# Fitting an antibody to a mixed surface on HopJ1

How can a binder cover greasy side chains without stranding the charged ones beside them? This site on HopJ1, a Pseudomonas protein, poses that problem: its helices and loops mix leucine and isoleucine with acidic and basic residues.

Target sequence: MPAKWFMACRTTSGKRSTRKKRMPNNRRRSPRKPDMTDLNSLRNSLRSGEHAFADTLAFIAQGYDYQPQAFRNGNVDNAAGQNEGSCKTLGLALLEGLSDEEALLAFGEHYRSVQATPEGSDHGNIRALIANGLAGVKFEGEPLKRKV

Starting antibody Fv: VH: QVQLQQSDAELVKPGASVKISCKASGYNFSIKTMHWVKQKPEQGLEWIGYIPILLGFTKYNEKFKGKATLTADKSSSTAYMQLNSLTSEDSAVYFCKMEGTGYWGQGTTLTVSS VL: DIVMTQSQKFMSTSLGNRVSVTCKASQNVGNNLAWFQQKPGQSPKTLIYSASTRASGVPDRFTGSGSGTDFTLTINNVQSEDLAEYFCQQYKSLPYTFGGGTKLEIK

Modelled complex:
């Protein structure tokens, strides 16, 4: 069996924002933690039916610092640095409490391709997410941290 | 655990349409794919098509294009199959089957008789 | 369309025996093959998928083997509740297709 994954997938109550009190008055403000307005914009895009995976990656790049982490997704083992798009997307979903539906839609065209090819074996992390939901995802560490 | 409950048996006349329902419980219906299968008595099974619930597109066996229309309602966790222009060749038991779970509905018997 | 052939339409056996149900595909389907059991008056149930993987809750006396074009469902230590019809299905290519079925009778 692969190495034990230590972080159980669950709904997080991570509404703790520890940085609200200090607002610098310069351009460094663009690297901010996502707020409800930013997440609402992401969720609206997810519901559009036309969300592109590149838009998920852009959202993550704007609001989060990425650290490659090993993770298990159902029966799919991912070493640190493997499947980085999945690592980022599933990391976002767990950190921000996305639903299973939102996490799947965040894969954009790749999710649509998986659903068009149910007999396929590609996109193993998307197929495992369909089978087990986010509850089947366990990271060894934190793949994303909100930017300060 | 997943359960699939199909609508009751139908007795209809040729030329009519019928809409068979398949209600899912015990799992996240919206991220799954529903398949539909036809079984005539003493005959094999025929695959009709599938519908990924969240995305709502459909794929059909060419034999059933124009005959069957697959839809789903995420809010009620129910998939539907409409069969049009019914003939006696459409008399069969119809099953829904959730992909990847091994679960089948109990079947809906359709009898097309004049 | 890929044609799935189960050459034995009927098979008869006794309790405790071993039986093998065969299925042949007209084209290579890799391991994209499932086996279903349908008891009289019931809906089908999935026994095996990916040619050899038992579905949840299926007794280990049921085993699937083969790949490509030739597949076998083996039932060891046949029980009275194994009275059923057994179907194979390929899901490699659309349209997905089923074998004609094999009815297992128990003397």

H: and L: mark the antibody's heavy and light chains, each numbered sequentially, and residues without a prefix belong to the target. All structures and changes in binding here come from computation, with nothing measured. Each mutant is compared with the parent sequence, the best design so far, and replaces it only by scoring above it.

## 1. What does H:Y27G + H:S30G + H:Y50S + H:K59D do?

This mutant scores far below the parent sequence and has no reliable pose. In the parent, H:Y27 hydrogen-bonds to the A131 backbone, H:S30 to E101, and H:Y50 to the backbone of Q115 and A116, while H:K59 only grazes A116. Glycine has no side chain and serine lacks tyrosine's reach, so several polar links are probably lost together.

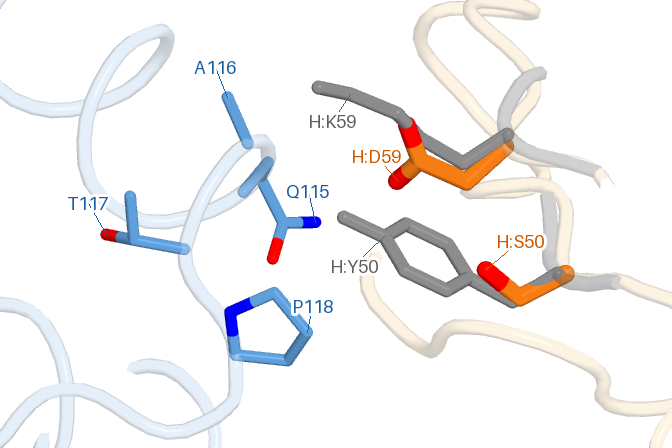
H:K59D and H:Y50S near Q115, A116 and P118, overlaid on the parent's pose, with old side chains gray, new ones orange and target residues blue. Throughout, dashed lines are the polar contacts of just the one model drawn; the text follows the consensus of the predictions, so the two can differ.

## 2. How does H:Y27W + H:Y50W fare?

It is expected to be a far weaker binder, and its placement is uncertain. Both tyrosines bond to target backbone, and H:Y50 also rests on P118. Tryptophan stays aromatic, but its larger ring and differently placed donor may not reproduce that geometry.

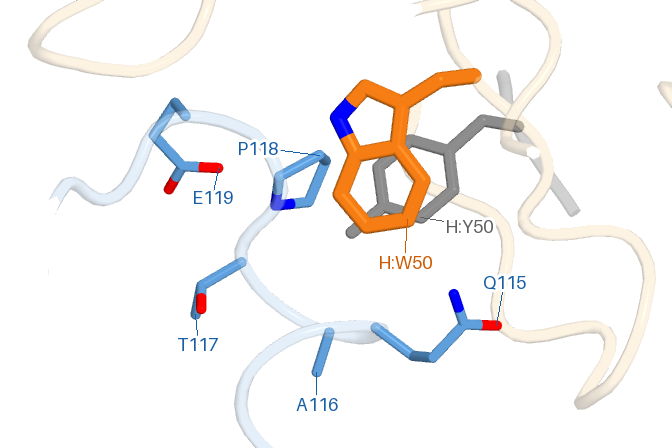
H:Y50W beside the target stretch from Q115 to E119.

## 3. What follows from H:I31V + H:E99D?

The pair scores far below the parent, with no dependable binding mode. Each mutation removes one carbon. H:I31 nestles against D100, E101, L104 and I130, whereas H:E99 only brushes P118, so looser packing at H:31 is a plausible, unproven cause.

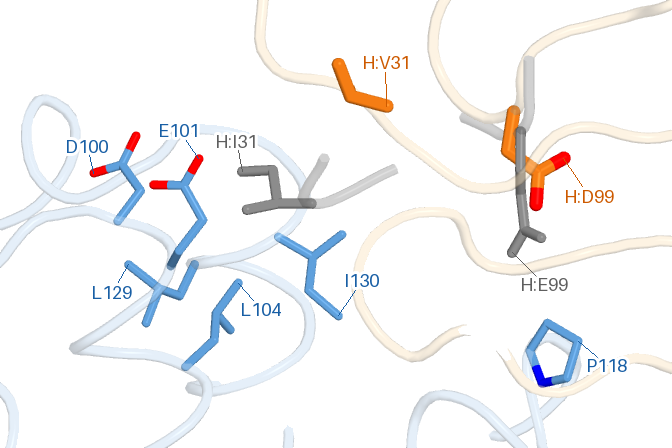
H:I31V and H:E99D overlaid on the parent's pose, with D100, E101, L104, P118 and I130.

## 4. What about H:Y27F + H:L55T + H:F57Q + L:N32K?

A far weaker binder is expected, and no clear pose emerges. H:Y27F removes the hydroxyl available to A131. H:L55 lies against Y111, R112 and Q115, and H:F57 against Q115 and A116, so polar replacements may cover that helix less well. L:N32 has only a marginal contact with E119.

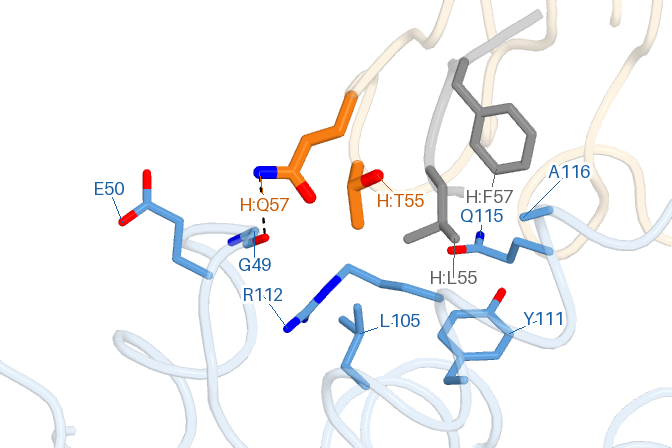
H:L55T and H:F57Q with target residues including Y111, R112, Q115 and A116.

## 5. How does H:L55F + L:Y91N compare?

It scores far below the parent and cannot be placed with confidence. Phenylalanine keeps H:55 hydrophobic, but a flat ring may fit poorly where leucine meets Y111, R112 and Q115. L:Y91 hardly reaches E119, though its mutation could also contribute.

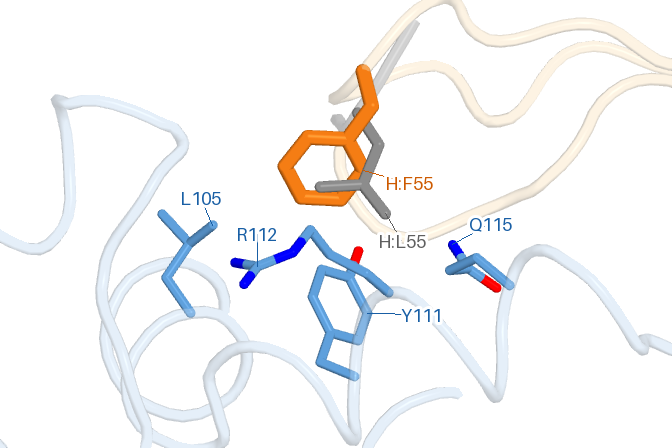
H:L55F overlaid on the parent's pose, near L105, Y111, R112 and Q115.

## 6. What comes of H:Y50F + H:L54M + H:F57W + L:K92L?

This combination is expected to be a far weaker binder, with its pose unresolved. H:Y50F keeps the ring but loses the hydroxyl that can bond to target backbone. Methionine reshapes H:54, which sits against E101, L105 and Y111, and tryptophan adds bulk beside Q115. L:K92L removes a positive charge on the fringe of E119.

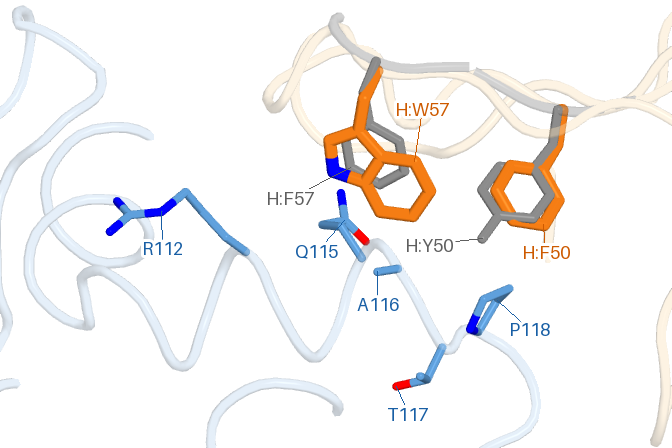
H:F57W and H:Y50F overlaid on the parent's pose, near R112, Q115, A116 and P118.

## 7. Where does H:I31W + L:Y96F rank?

The mutant scores far below the parent, and no trustworthy complex is predicted. Tryptophan may crowd the space that H:I31 occupies by L104 and I130. Meanwhile, phenylalanine cannot make the hydrogen bond that L:Y96 gives E119. Either could be responsible.

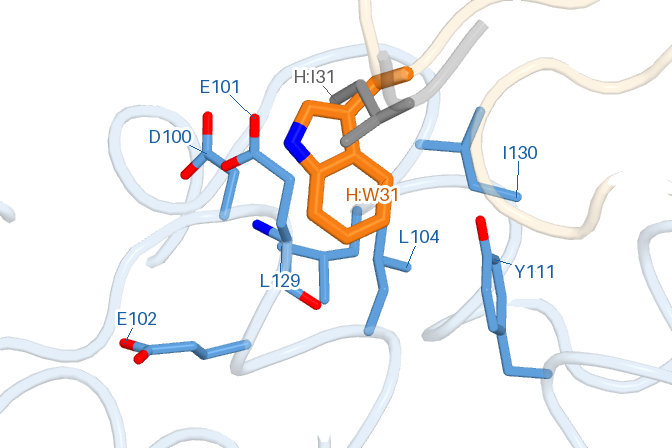
H:I31W overlaid on the parent's pose, among residues including D100, E101, L104 and I130.

## 8. What does H:Y50S + H:L54F + H:L55F + L:Y96V bring?

It is expected to be a far weaker binder, without a settled position. Rings replace the neighboring leucines that cover L105 and Y111, while the tyrosines reaching the Q115 and A116 backbone and the E119 side chain both shrink. Packing and hydrogen bonding probably suffer together.

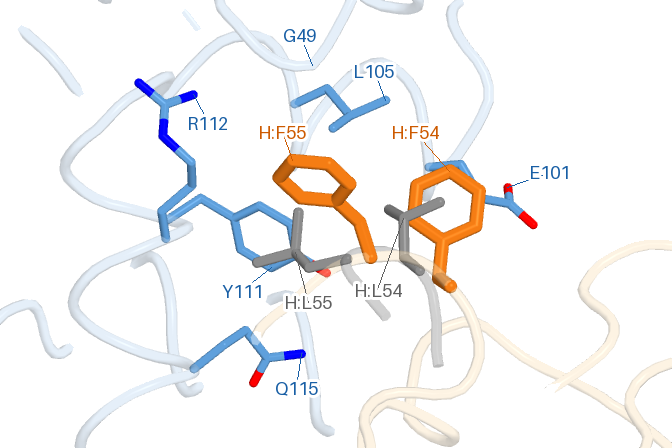
H:L55F and H:L54F overlaid on the parent's pose, near E101, L105, Y111, R112 and Q115.

## 9. How does H:Y27K + H:S30W + H:L55E + H:F57T turn out?

It scores far below the parent, and the pose is doubtful. The side chains bonding to A131 and E101 are replaced, as are those packed against Q115. Glutamate at H:55 might in principle pair with R112, but burying a charge where leucine sat is usually costly.

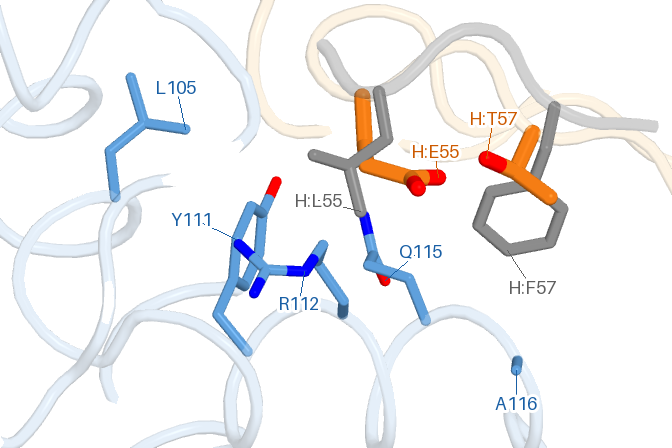
H:L55E and H:F57T overlaid on the parent's pose, near Y111, R112, Q115 and A116.

## 10. What is the effect of H:F57L + L:N32R?

This mutant scores about level with the parent, which stays in place. The antibody adopts a different pose: H:L57 packs against G49 instead of Q115 and A116, and L:R32 forms a salt bridge with D122. An attractive new charge pair need not improve the interface as a whole.

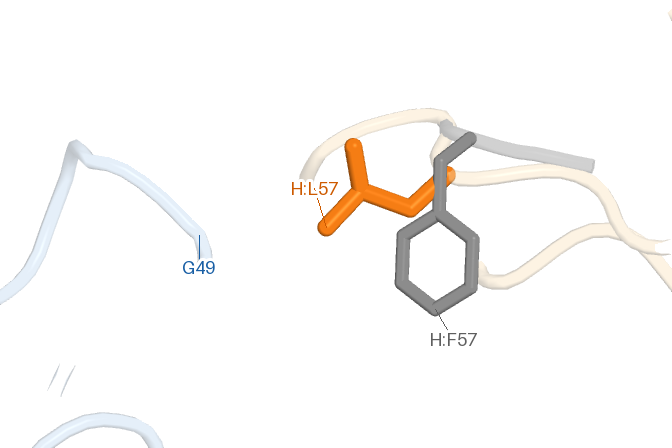
H:F57L near G49, with the parent overlaid on the new pose.

## 11. What happens with H:P52A + H:F57K + H:E99S + H:G100K?

The mutant is expected to be a stronger binder and becomes the parent sequence. H:A52 and H:K57 both keep contact with Q115, but the larger change is in the third heavy-chain loop. Where H:E99 only skimmed P118, H:S99 hydrogen-bonds to the P118 backbone and to E119. H:G100 had no lasting contact, whereas H:K100 packs against E119, bonds to it through its own backbone, and bonds to the G120 backbone.

Trading an acid for serine and adding a base plausibly suits E119, although the lysine lies near the like-charged R127. Elsewhere, H:T33 now meets P118 and H:H35 bonds to and packs against E119, while the hydrogen bonds from H:Y27 to A131 and H:S30 to E101 disappear.

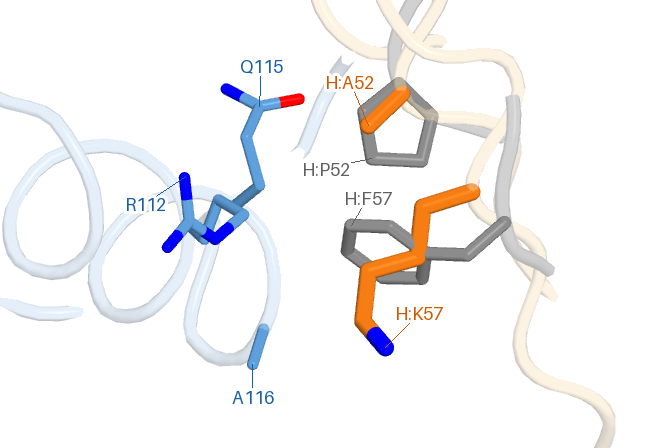
H:F57K and H:P52A beside R112, Q115 and A116.

## 12. What does H:K57A + H:K100V change?

It scores far below the new parent. H:A57 no longer holds contact with Q115. H:V100 still packs against E119 but lacks the hydrogen bonds to E119 and G120, and the H:T33 and H:H35 contacts go too. Removing the charge near R127 apparently does not make up for these losses.

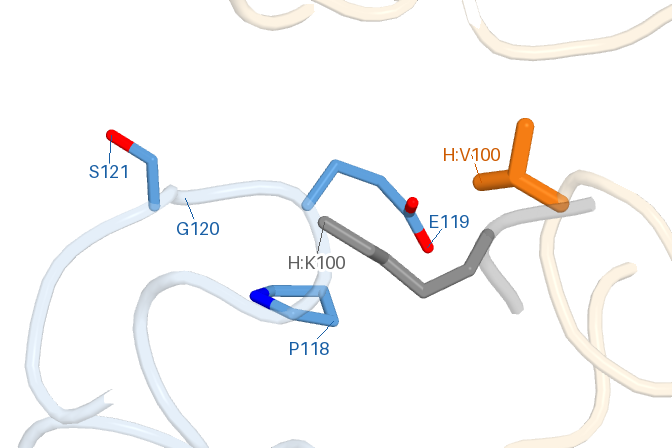
H:K100V beside P118, E119, G120 and S121.

## 13. What results from H:Y50M + H:A52L + H:L54N + H:K97N?

A far weaker binder is expected, with no credible pose. Methionine cannot supply the backbone-directed bonds of H:Y50, leucine adds bulk against Q115, and asparagine brings a polar group toward L105 and Y111. H:K97 has no stable target contact, so any effect there may be indirect.

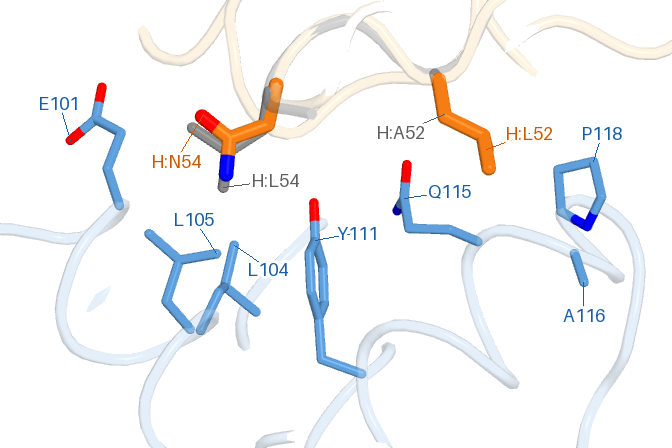
H:L54N and H:A52L overlaid on the parent's pose, near E101, L105, Y111 and Q115.

## 14. How does H:A52I + L:S93N perform?

This pair scores far below the parent, and its binding position is unclear. L:S93 makes no regular target contact, so suspicion falls on H:52, beside Q115. Proline and alanine both fit there, while isoleucine, like leucine before it, may be too bulky.

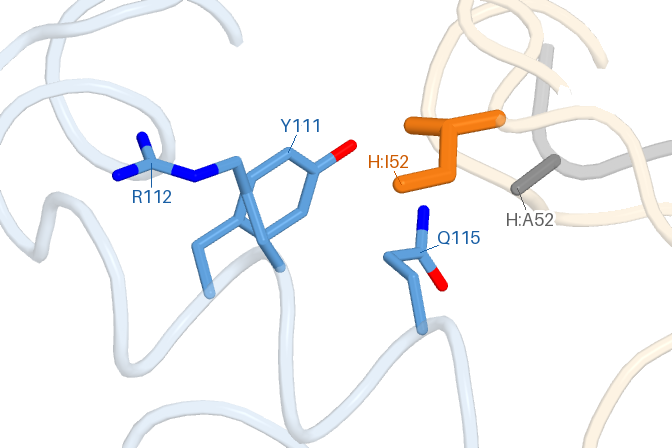
H:A52I near Y111, R112 and Q115.

## 15. What does H:S99E + H:K100G do?

The mutant, which restores both starting residues, is expected to be a far weaker binder. H:E99 merely packs against P118, and H:G100 makes a backbone-to-backbone bond with it, so neither holds E119. The pose shifts: H:I31 and H:T33 find new bonds to Y111 and Q115, but H:N28 and H:S30 lose E101, and H:I31 leaves D100.

Because H:A52 and H:K57 remain, this comparison shows that H:S99 and H:K100 matter as a pair, without separating their roles.

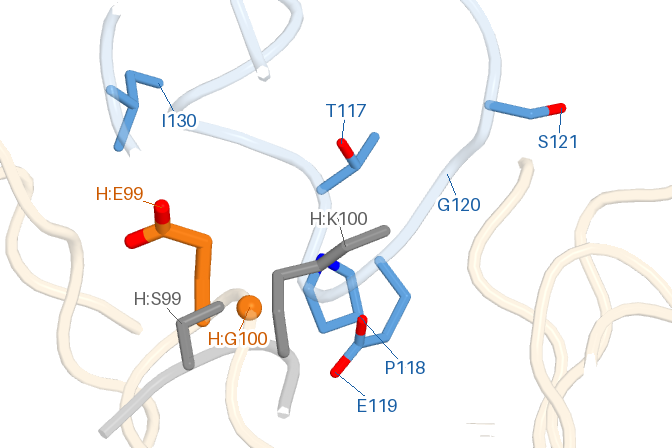
H:K100G and H:S99E with the target loop from T117 to S121, and I130.

## 16. What comes of H:I53V + L:Y91N?

It scores above the parent and takes its place. Neither isoleucine nor valine at H:53 keeps a target contact, and L:N91 packs against E119 as the tyrosine did in this parent. The neighboring H:L54 now also reaches L104, perhaps through a small loop adjustment, but the contacts explain little more. L:Y91N also appeared in mutant 5, with a different partner and parent, so its own effect remains unknown.

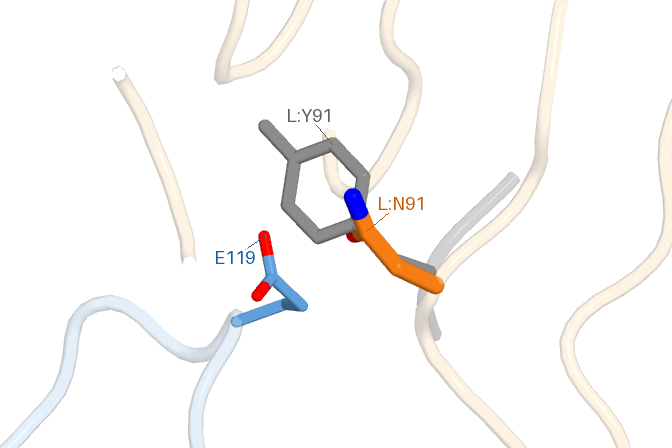
L:Y91N beside E119.

## What does HopJ1 ask of a binder?

The best design carries H:P52A + H:I53V + H:F57K + H:E99S + H:G100K + L:Y91N. It is expected to be a far stronger binder than the starting antibody, and its interface is predicted with confidence.

Final sequence: VH: QVQLQQSDAELVKPGASVKISCKASGYNFSIKTMHWVKQKPEQGLEWIGYIAVLLGKTKYNEKFKGKATLTADKSSSTAYMQLNSLTSEDSAVYFCKMSKTGYWGQGTTLTVSS VL: DIVMTQSQKFMSTSLGNRVSVTCKASQNVGNNLAWFQQKPGQSPKTLIYSASTRASGVPDRFTGSGSGTDFTLTINNVQSEDLAEYFCQQNKSLPYTFGGGTKLEIK

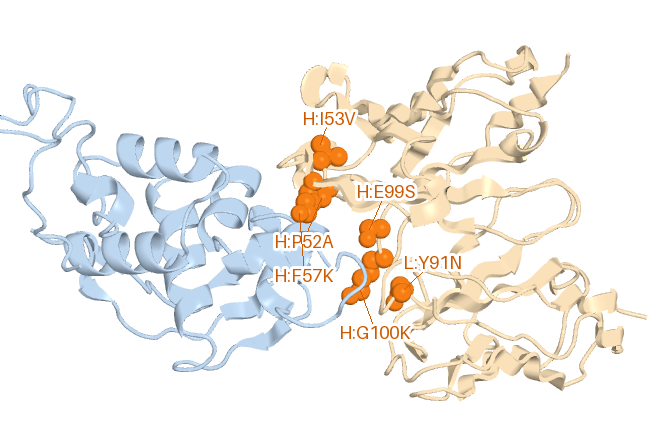
The whole final complex, with the target pale blue, the binder pale orange and side chains that differ from the start as orange spheres.

The predictions favor aliphatic side chains on the helices: H:I31 against L104 and I130, and H:L54 and H:L55 against L105 and Y111. Beside Q115, they favor a compact residue at H:52 and one long enough to make contact at H:57.

Around that packing, they favor hydrogen-bond donors. H:Y50 reaches the backbone of Q115 and A116, H:K32 that of I130 and A131, and H:N28 the E101 side chain. The best-supported lesson is to engage the loop from P118 to G120 with H:S99 and H:K100, helped by H:H35.

The changes to avoid are inferred from combined mutations: added bulk at H:31 or H:52, shortening H:I31, rings or polar groups at H:54 and H:55, replacing H:Y50, and glutamate at H:99 together with glycine at H:100.